# Side-chain preferences of a minibinder against L-rhamnose 1-epimerase

The starting design was a 76-residue minibinder that set its first and fourth helices against a largely helical surface of bacterial L-rhamnose 1-epimerase.

Target sequence: MSPRAPQRHAFVVGVRPEHRERYLDLHRAVWPQVEQTLREANITNYSIFLTGDTLFAYYEYVGDDHEADLARVAADPVSQEWWTHTDPCQRRIAEERVPGALWQPIDEIWHLS

Starting design: SLTVKDLLKAAERAVSILPELKSLIQEALKDPDNVSKELAEKIIKRYEKDKSEGEIDRVTIKIFEALIEALEKQQQ

Folding the sequences together gives this model.
Amino acid sequence: MSPRAPQRHAFVVGVRPEHRERYLDLHRAVWPQVEQTLREANITNYSIFLTGDTLFAYYEYVGDDHEADLARVAADPVSQEWWTHTDPCQRRIAEERVPGALWQPIDEIWHLS
Amino acid sequence: SLTVKDLLKAAERAVSILPELKSLIQEALKDPDNVSKELAEKIIKRYEKDKSEGEIDRVTIKIFEALIEALEKQQQ
């Protein structure tokens, strides 16, 4: 059986300038159970990049049901506690494709494997 | 396994811009181990309305499917 090709997902969100250093500090030591919950949800190659006050996230998904796995992550109590620290540092972007969501999906326009 | 409390918290975060549905979820969070049948029915009915109006994204649908299943089990 051939390896399943990963789905690639990318997102943007703002960082509040007054909380930029707090946000960076949190990500120097992401809680191990938060990381494990993401791995168990079939999420890999997860990076967050920053330029100016804009955060870009990228991850690859290698599971069978992305929305169900994300729902499991959303219901994880340790991840929920983690987000009480990170959510206040983030700022919604002006043009929202998904109303109310902090992280907004963006399109992949080219890929080289 | 996912608990009613954890699913309610996931739902609350997911529907932050839907004040009526969020308010019902917040009422359930006052006692997540004992959500009344009446409150569960209000949550389901409002969710189905907002979903039918295109207000609920696909991940949130999965959260509510799990929440509804958990609420039904709690009431058996």

From binder helix 1, Asp6, Lys9 and Ala10 lay along the target between Ala74 and Gln80, while Arg13 reached the target's Trp83 and Asp87. Just beyond that helix, binder Ile17 met a target loop at Pro99 and Gly100. From helix 4, Arg58, Val59, Lys62 and Ile63 covered the target between Asp65 and Ala74.

All structures and outcomes described here came from computational prediction, and no affinity was measured. Each variant was made from, and compared with, the best design up to that point, called the baseline.

## The two helices and the loop after helix 1

S16Q replaced a serine in the binder's loop that only grazed the target's Gly100. Predicted binding was greatly reduced, and the variant could not be placed on the target with confidence. The serine's marginal contact did not explain so large an effect.

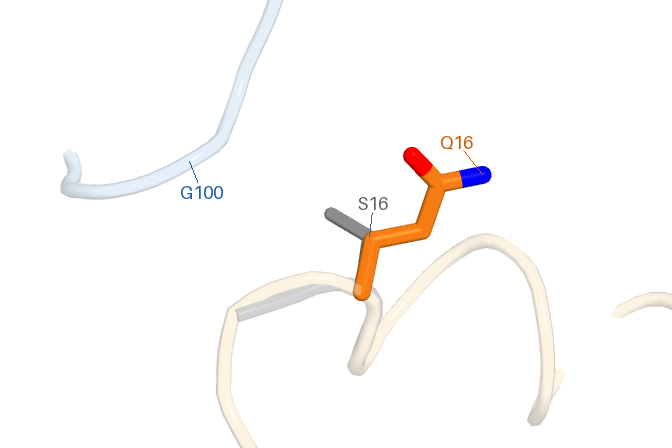
S16Q overlaid on the baseline pose near target Gly100, with the old side chain in gray, the new one in orange and target residues in blue. Only one of the repeated predictions is pictured each time, with dashes for its possible hydrogen bonds; some don't hold up in repeat predictions, and the text doesn't count them.

In helix 4, R58K exchanged an arginine that formed a salt bridge with the target's Glu67. The variant was predicted to bind better and became the baseline. Lys58 still lay against Glu67, though without the salt bridge. A shorter positive side chain may have fitted more easily, but the contacts alone did not account for the gain.

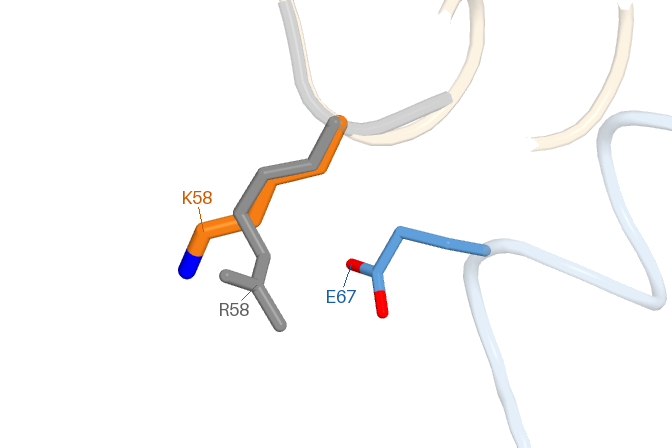
R58K beside target Glu67.

K9E reversed the charge of a helix 1 lysine that rested against the target's Gln80. The substitution was predicted to be severely damaging, and no reliable binding mode emerged. A negative charge may have been unwelcome one turn from the binder's own Asp6 and facing an acidic stretch of the target.

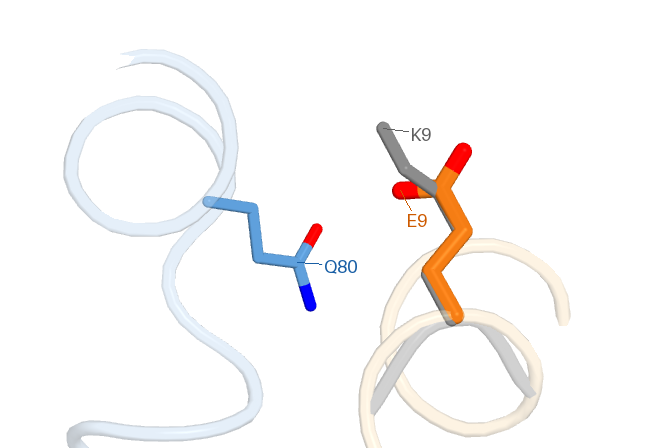
K9E overlaid on the baseline pose, with target Gln80.

R13V put valine in place of the arginine that lay against the target's Trp83 and paired with its Asp87. The modelled interaction became far weaker, leaving the binder's position uncertain. A short, uncharged side chain presumably could neither span the gap nor replace the salt bridge.

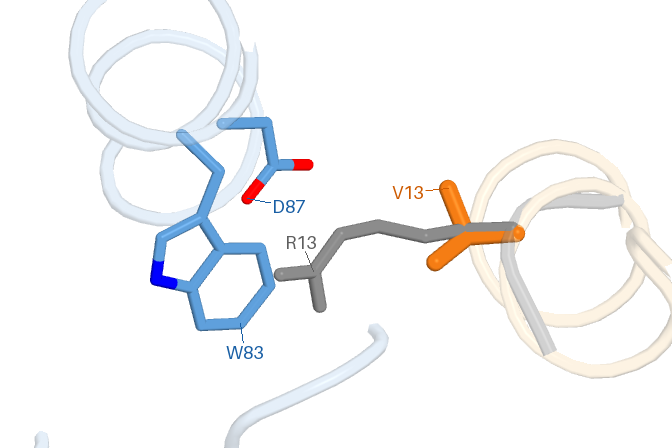
R13V on the baseline pose, with target Trp83 and Asp87.

I63P altered the helix 4 isoleucine that covered the target's Ala71 and Ala74. This variant was predicted to bind much worse and had no well-defined placement. Proline lacks the backbone amide hydrogen used in helical bonding, so it probably distorted the helix as well as removing nonpolar contact.

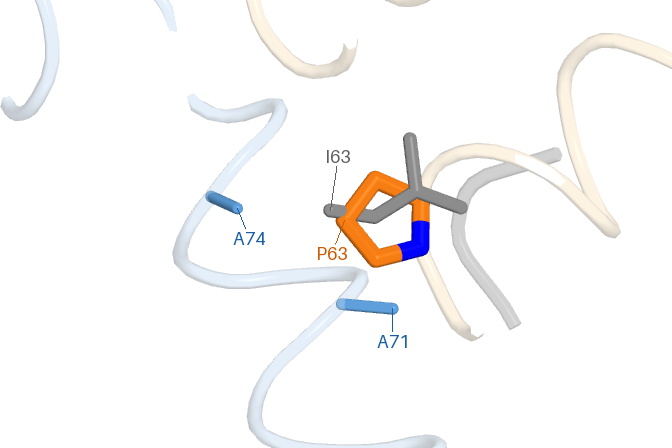
I63P on the baseline pose, with target Ala71 and Ala74.

I17H introduced histidine where the binder's loop isoleucine met the target's Pro99 and Gly100. Predicted binding was improved, and the substitution joined R58K in the baseline. His17 kept the same partners, while binder Val59 gained contact with target Ala71. A flat ring may suit the exposed proline and glycine, although a small shift of the whole binder could also have contributed.

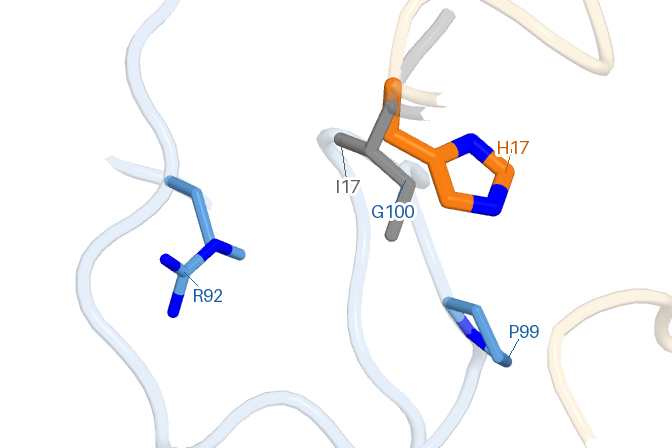
I17H with target Arg92, Pro99 and Gly100.

V59F enlarged the helix 4 valine that now touched the target's Glu67, Leu70 and Ala71. The modelled interaction became much weaker. Phe59 retained Glu67 and Leu70 and reached the target's His66, but lost Ala71. The ring was probably too bulky for the space that valine filled.

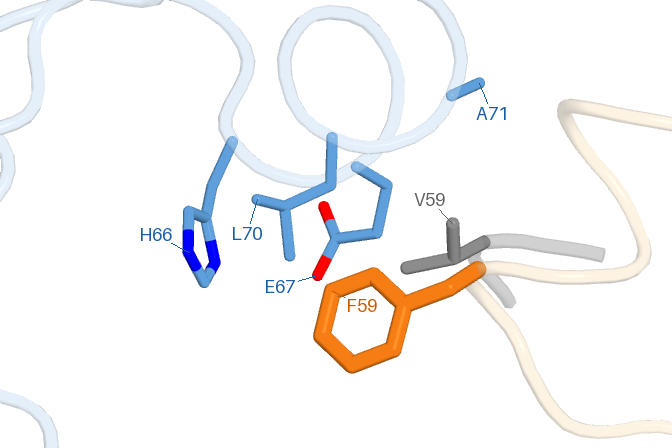
V59F among target His66, Glu67, Leu70 and Ala71.

## The polar face of helix 1

D6N removed the charge from an aspartate that contacted the target's Pro77 and shared a backbone hydrogen bond with its Gln80. Predicted binding was essentially unchanged, and the baseline kept Asp6. Asn6 preserved both interactions, suggesting that they did not depend on a negative charge.

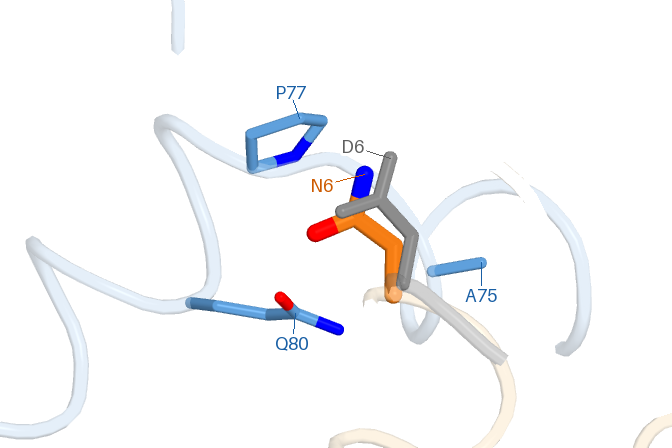
D6N with target Ala75, Pro77 and Gln80.

K9N placed a shorter, neutral amide where lysine leaned on the target's Gln80. The substitution was predicted to be tolerated, but was not carried forward. Asn9 scarcely reached Gln80, so neither that contact nor the positive charge seemed essential. By inference, the earlier trouble with glutamate came from its negative charge.

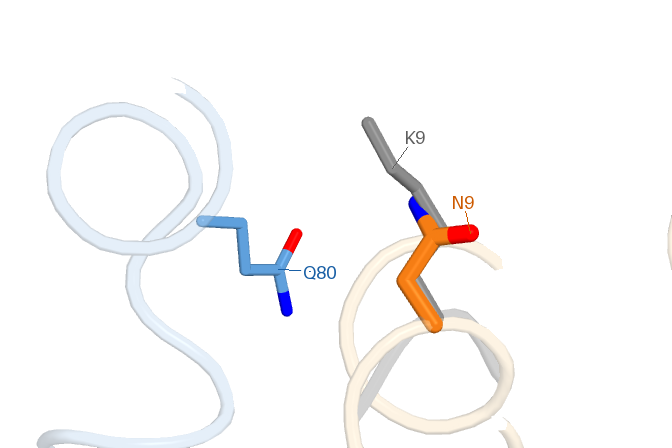
K9N beside target Gln80.

R13Y offered an aromatic ring and a hydroxyl in place of the arginine that engaged the target's Trp83 and Asp87. Predicted binding was sharply reduced. Tyr13 touched Asp87 and hydrogen-bonded to it, but the salt bridge and the Trp83 contact were gone, and binder Ile63 parted from target Ala74. A neutral hydrogen bond was apparently poor compensation.

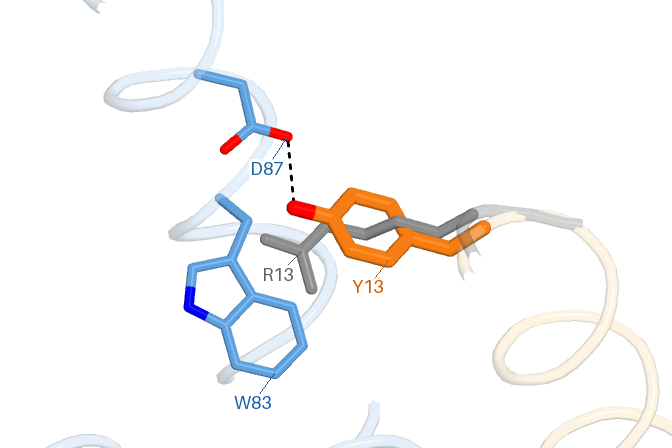
R13Y with target Trp83 and Asp87.

## The loop beside target Gly100

S16Y brought a large aromatic residue to the position where serine brushed the target's Gly100. The modelled interaction stayed about as strong, and the baseline stood. Tyr16 extended to the target's Arg92, which suggested that there was room for a ring but little net benefit from the contact.

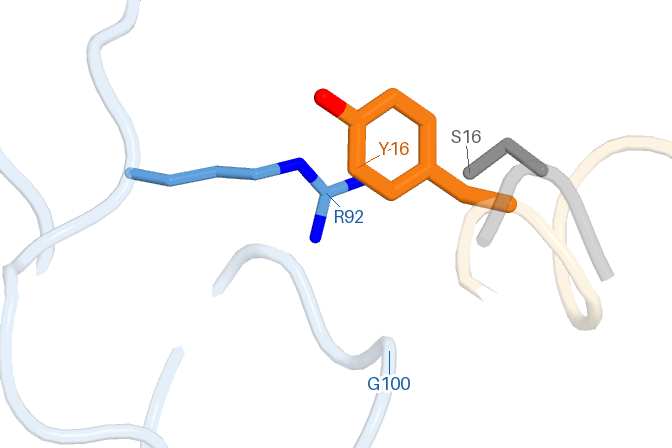
S16Y with target Arg92 and Gly100.

S16H replaced the same serine, at the fringe of target Gly100, with a smaller ring. Predicted binding was about the same, so Ser16 was retained. His16 settled against Gly100 and hydrogen-bonded to its backbone, perhaps only repaying the cost of displacing water. Since both rings were tolerated, size could not explain the earlier result with glutamine.

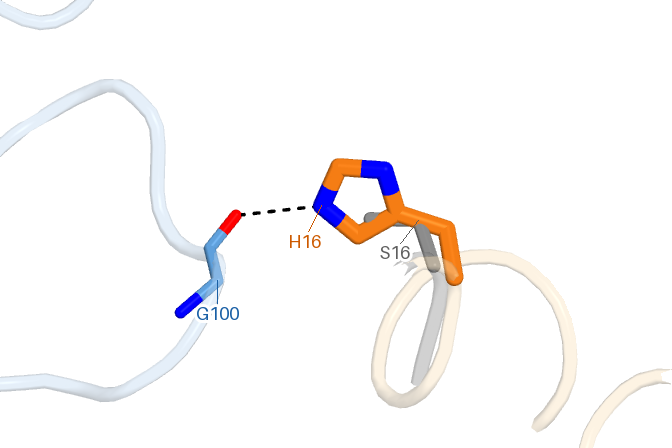
S16H beside target Gly100.

## The target's alanine patch and its surroundings

A10I added a branched side chain where a helix 1 alanine sat against the target's Ala74 and Ala75. The variant was predicted to bind far worse, and no dependable arrangement of the complex was found. Facing alanines let helices approach closely, and isoleucine probably forced them apart.

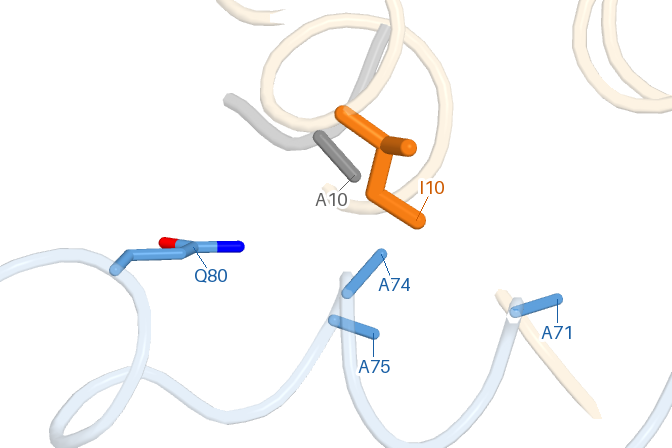
A10I with target Ala71, Ala74, Ala75 and Gln80.

R13W substituted tryptophan for the arginine spanning the target's Trp83 and Asp87. It was predicted to be highly damaging, with the binding geometry left unresolved. An indole offers ample surface, but it cannot form a salt bridge and may have been too wide and rigid here.

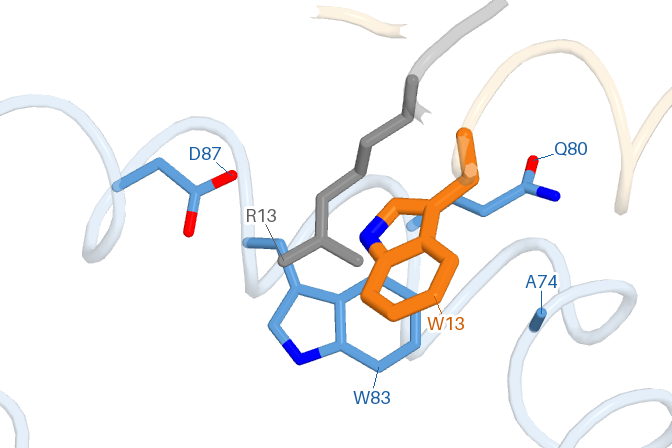
R13W with target Ala74, Gln80, Trp83 and Asp87.

I63H set a polar ring where isoleucine contacted the target's Ala71 and Ala74. Predicted binding was greatly reduced, and the binder had no convincing position. Alanine methyl groups offer histidine no hydrogen-bonding partner. Together with the proline variant, this pointed to a need for a nonpolar residue compatible with a helix.

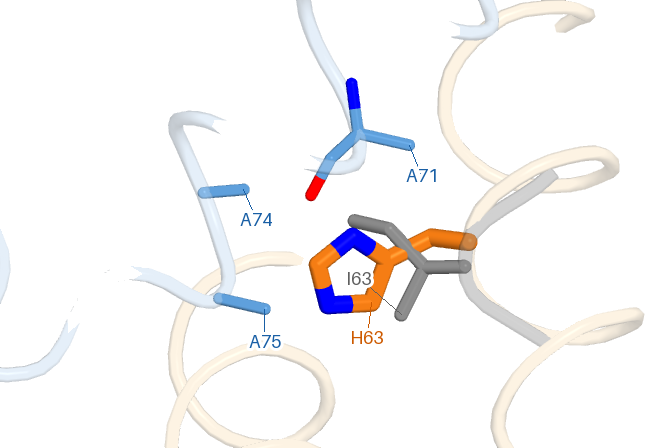
I63H on the baseline pose, with target Ala71, Ala74 and Ala75.

R13K exchanged one basic residue for another at the contact with the target's Trp83 and Asp87. The modelled interaction became far weaker, and the complex was poorly defined. Positive charge alone therefore seemed insufficient. Arginine's longer reach and flat guanidinium group may have allowed it to engage the ring and the carboxylate at once.

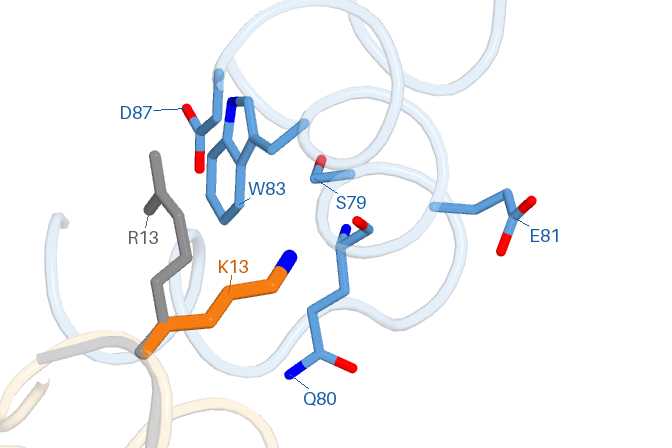
R13K on the baseline pose, with target Ser79, Gln80, Glu81, Trp83 and Asp87.

A66F enlarged a helix 4 alanine that had no persistent contact with the target. The substitution was predicted to be advantageous and entered the baseline alongside R58K+I17H. Binder Phe66 lay across the target's Ala68, Ala71 and Arg72, while binder Val59 lost its contact with Ala71. The ring probably extended the nonpolar face by a helical turn beyond Ile63, burying enough surface to outweigh that loss.

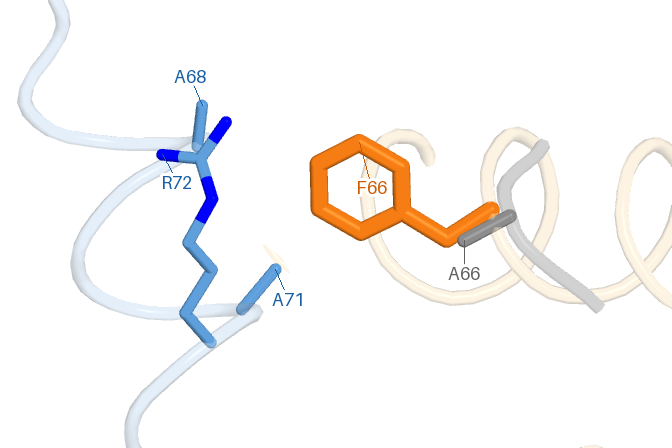
A66F with target Ala68, Ala71 and Arg72.

## Target Asp87 and the Pro99 loop

R13E reversed the charge of the arginine that rested on the target's Trp83 and bridged to its Asp87. The variant was predicted to bind much worse and could not be positioned reliably. Glutamate likely turned the attraction to Asp87 into repulsion.

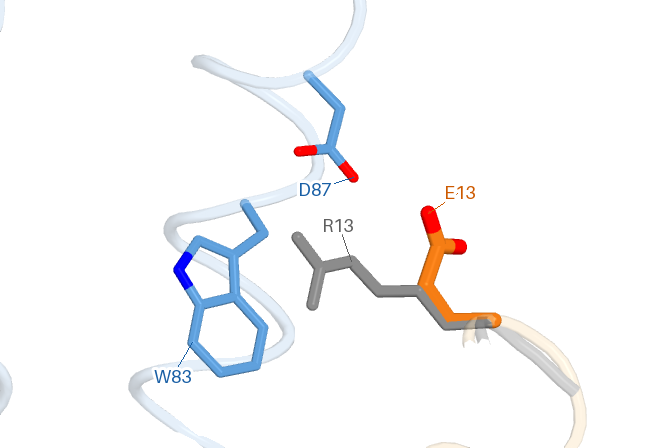
R13E on the baseline pose, with target Trp83 and Asp87.

H17F swapped the histidine against the target's Pro99 and Gly100 for a nonpolar ring. Predicted binding was effectively unchanged, and His17 stayed. Phe17 held the same partners, and binder Leu7 gained contact with target Ala75. The similar outcomes suggested that ring shape mattered more here than histidine's polar atoms.

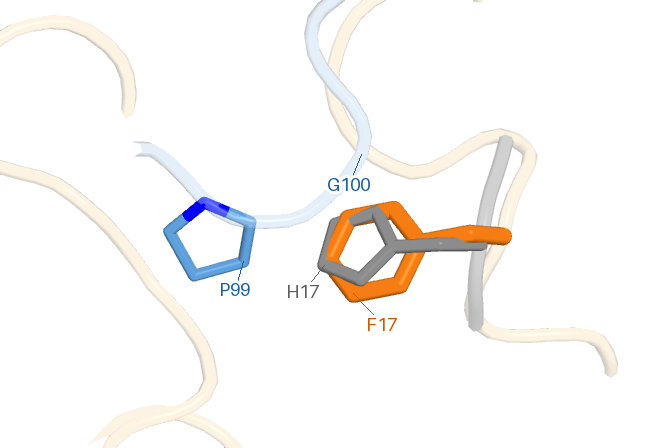
H17F with target Pro99 and Gly100.

## The interface as a whole

The best design overall carried R58K+I17H+A66F. It was predicted to bind far better than the starting design, with a confidently modelled interface.

Final design: SLTVKDLLKAAERAVSHLPELKSLIQEALKDPDNVSKELAEKIIKRYEKDKSEGEIDKVTIKIFEFLIEALEKQQQ

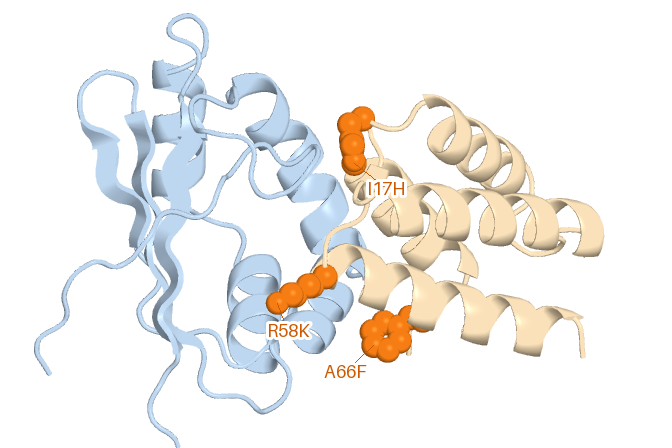
The final complex, with the target in pale blue, the binder in pale orange and the side chains that differ from the start as orange spheres.

The predictions favored a close nonpolar fit over the target's alanine-rich helix. On the binder, this meant a small Ala10, a compact Val59, an aliphatic Ile63 and an aromatic Phe66. They also strongly favored arginine at position 13, against the target's Trp83 and Asp87, where no tested replacement came close.

Around that core, the predictions preferred a histidine or phenylalanine ring at binder position 17, and lysine over arginine at 58. Binder Lys62 formed a salt bridge with target Asp65, and binder Asp57 touched target Val98, but neither was varied, so their importance remained untested. Positions 6 and 9 accepted asparagine, and position 16 accepted tyrosine or histidine, all without predicted gain. The changes to avoid, on this evidence, were added bulk at binder positions 10 and 59, proline or a polar ring at 63, a negative charge at 9, glutamine at 16, and the loss of Arg13, even to lysine.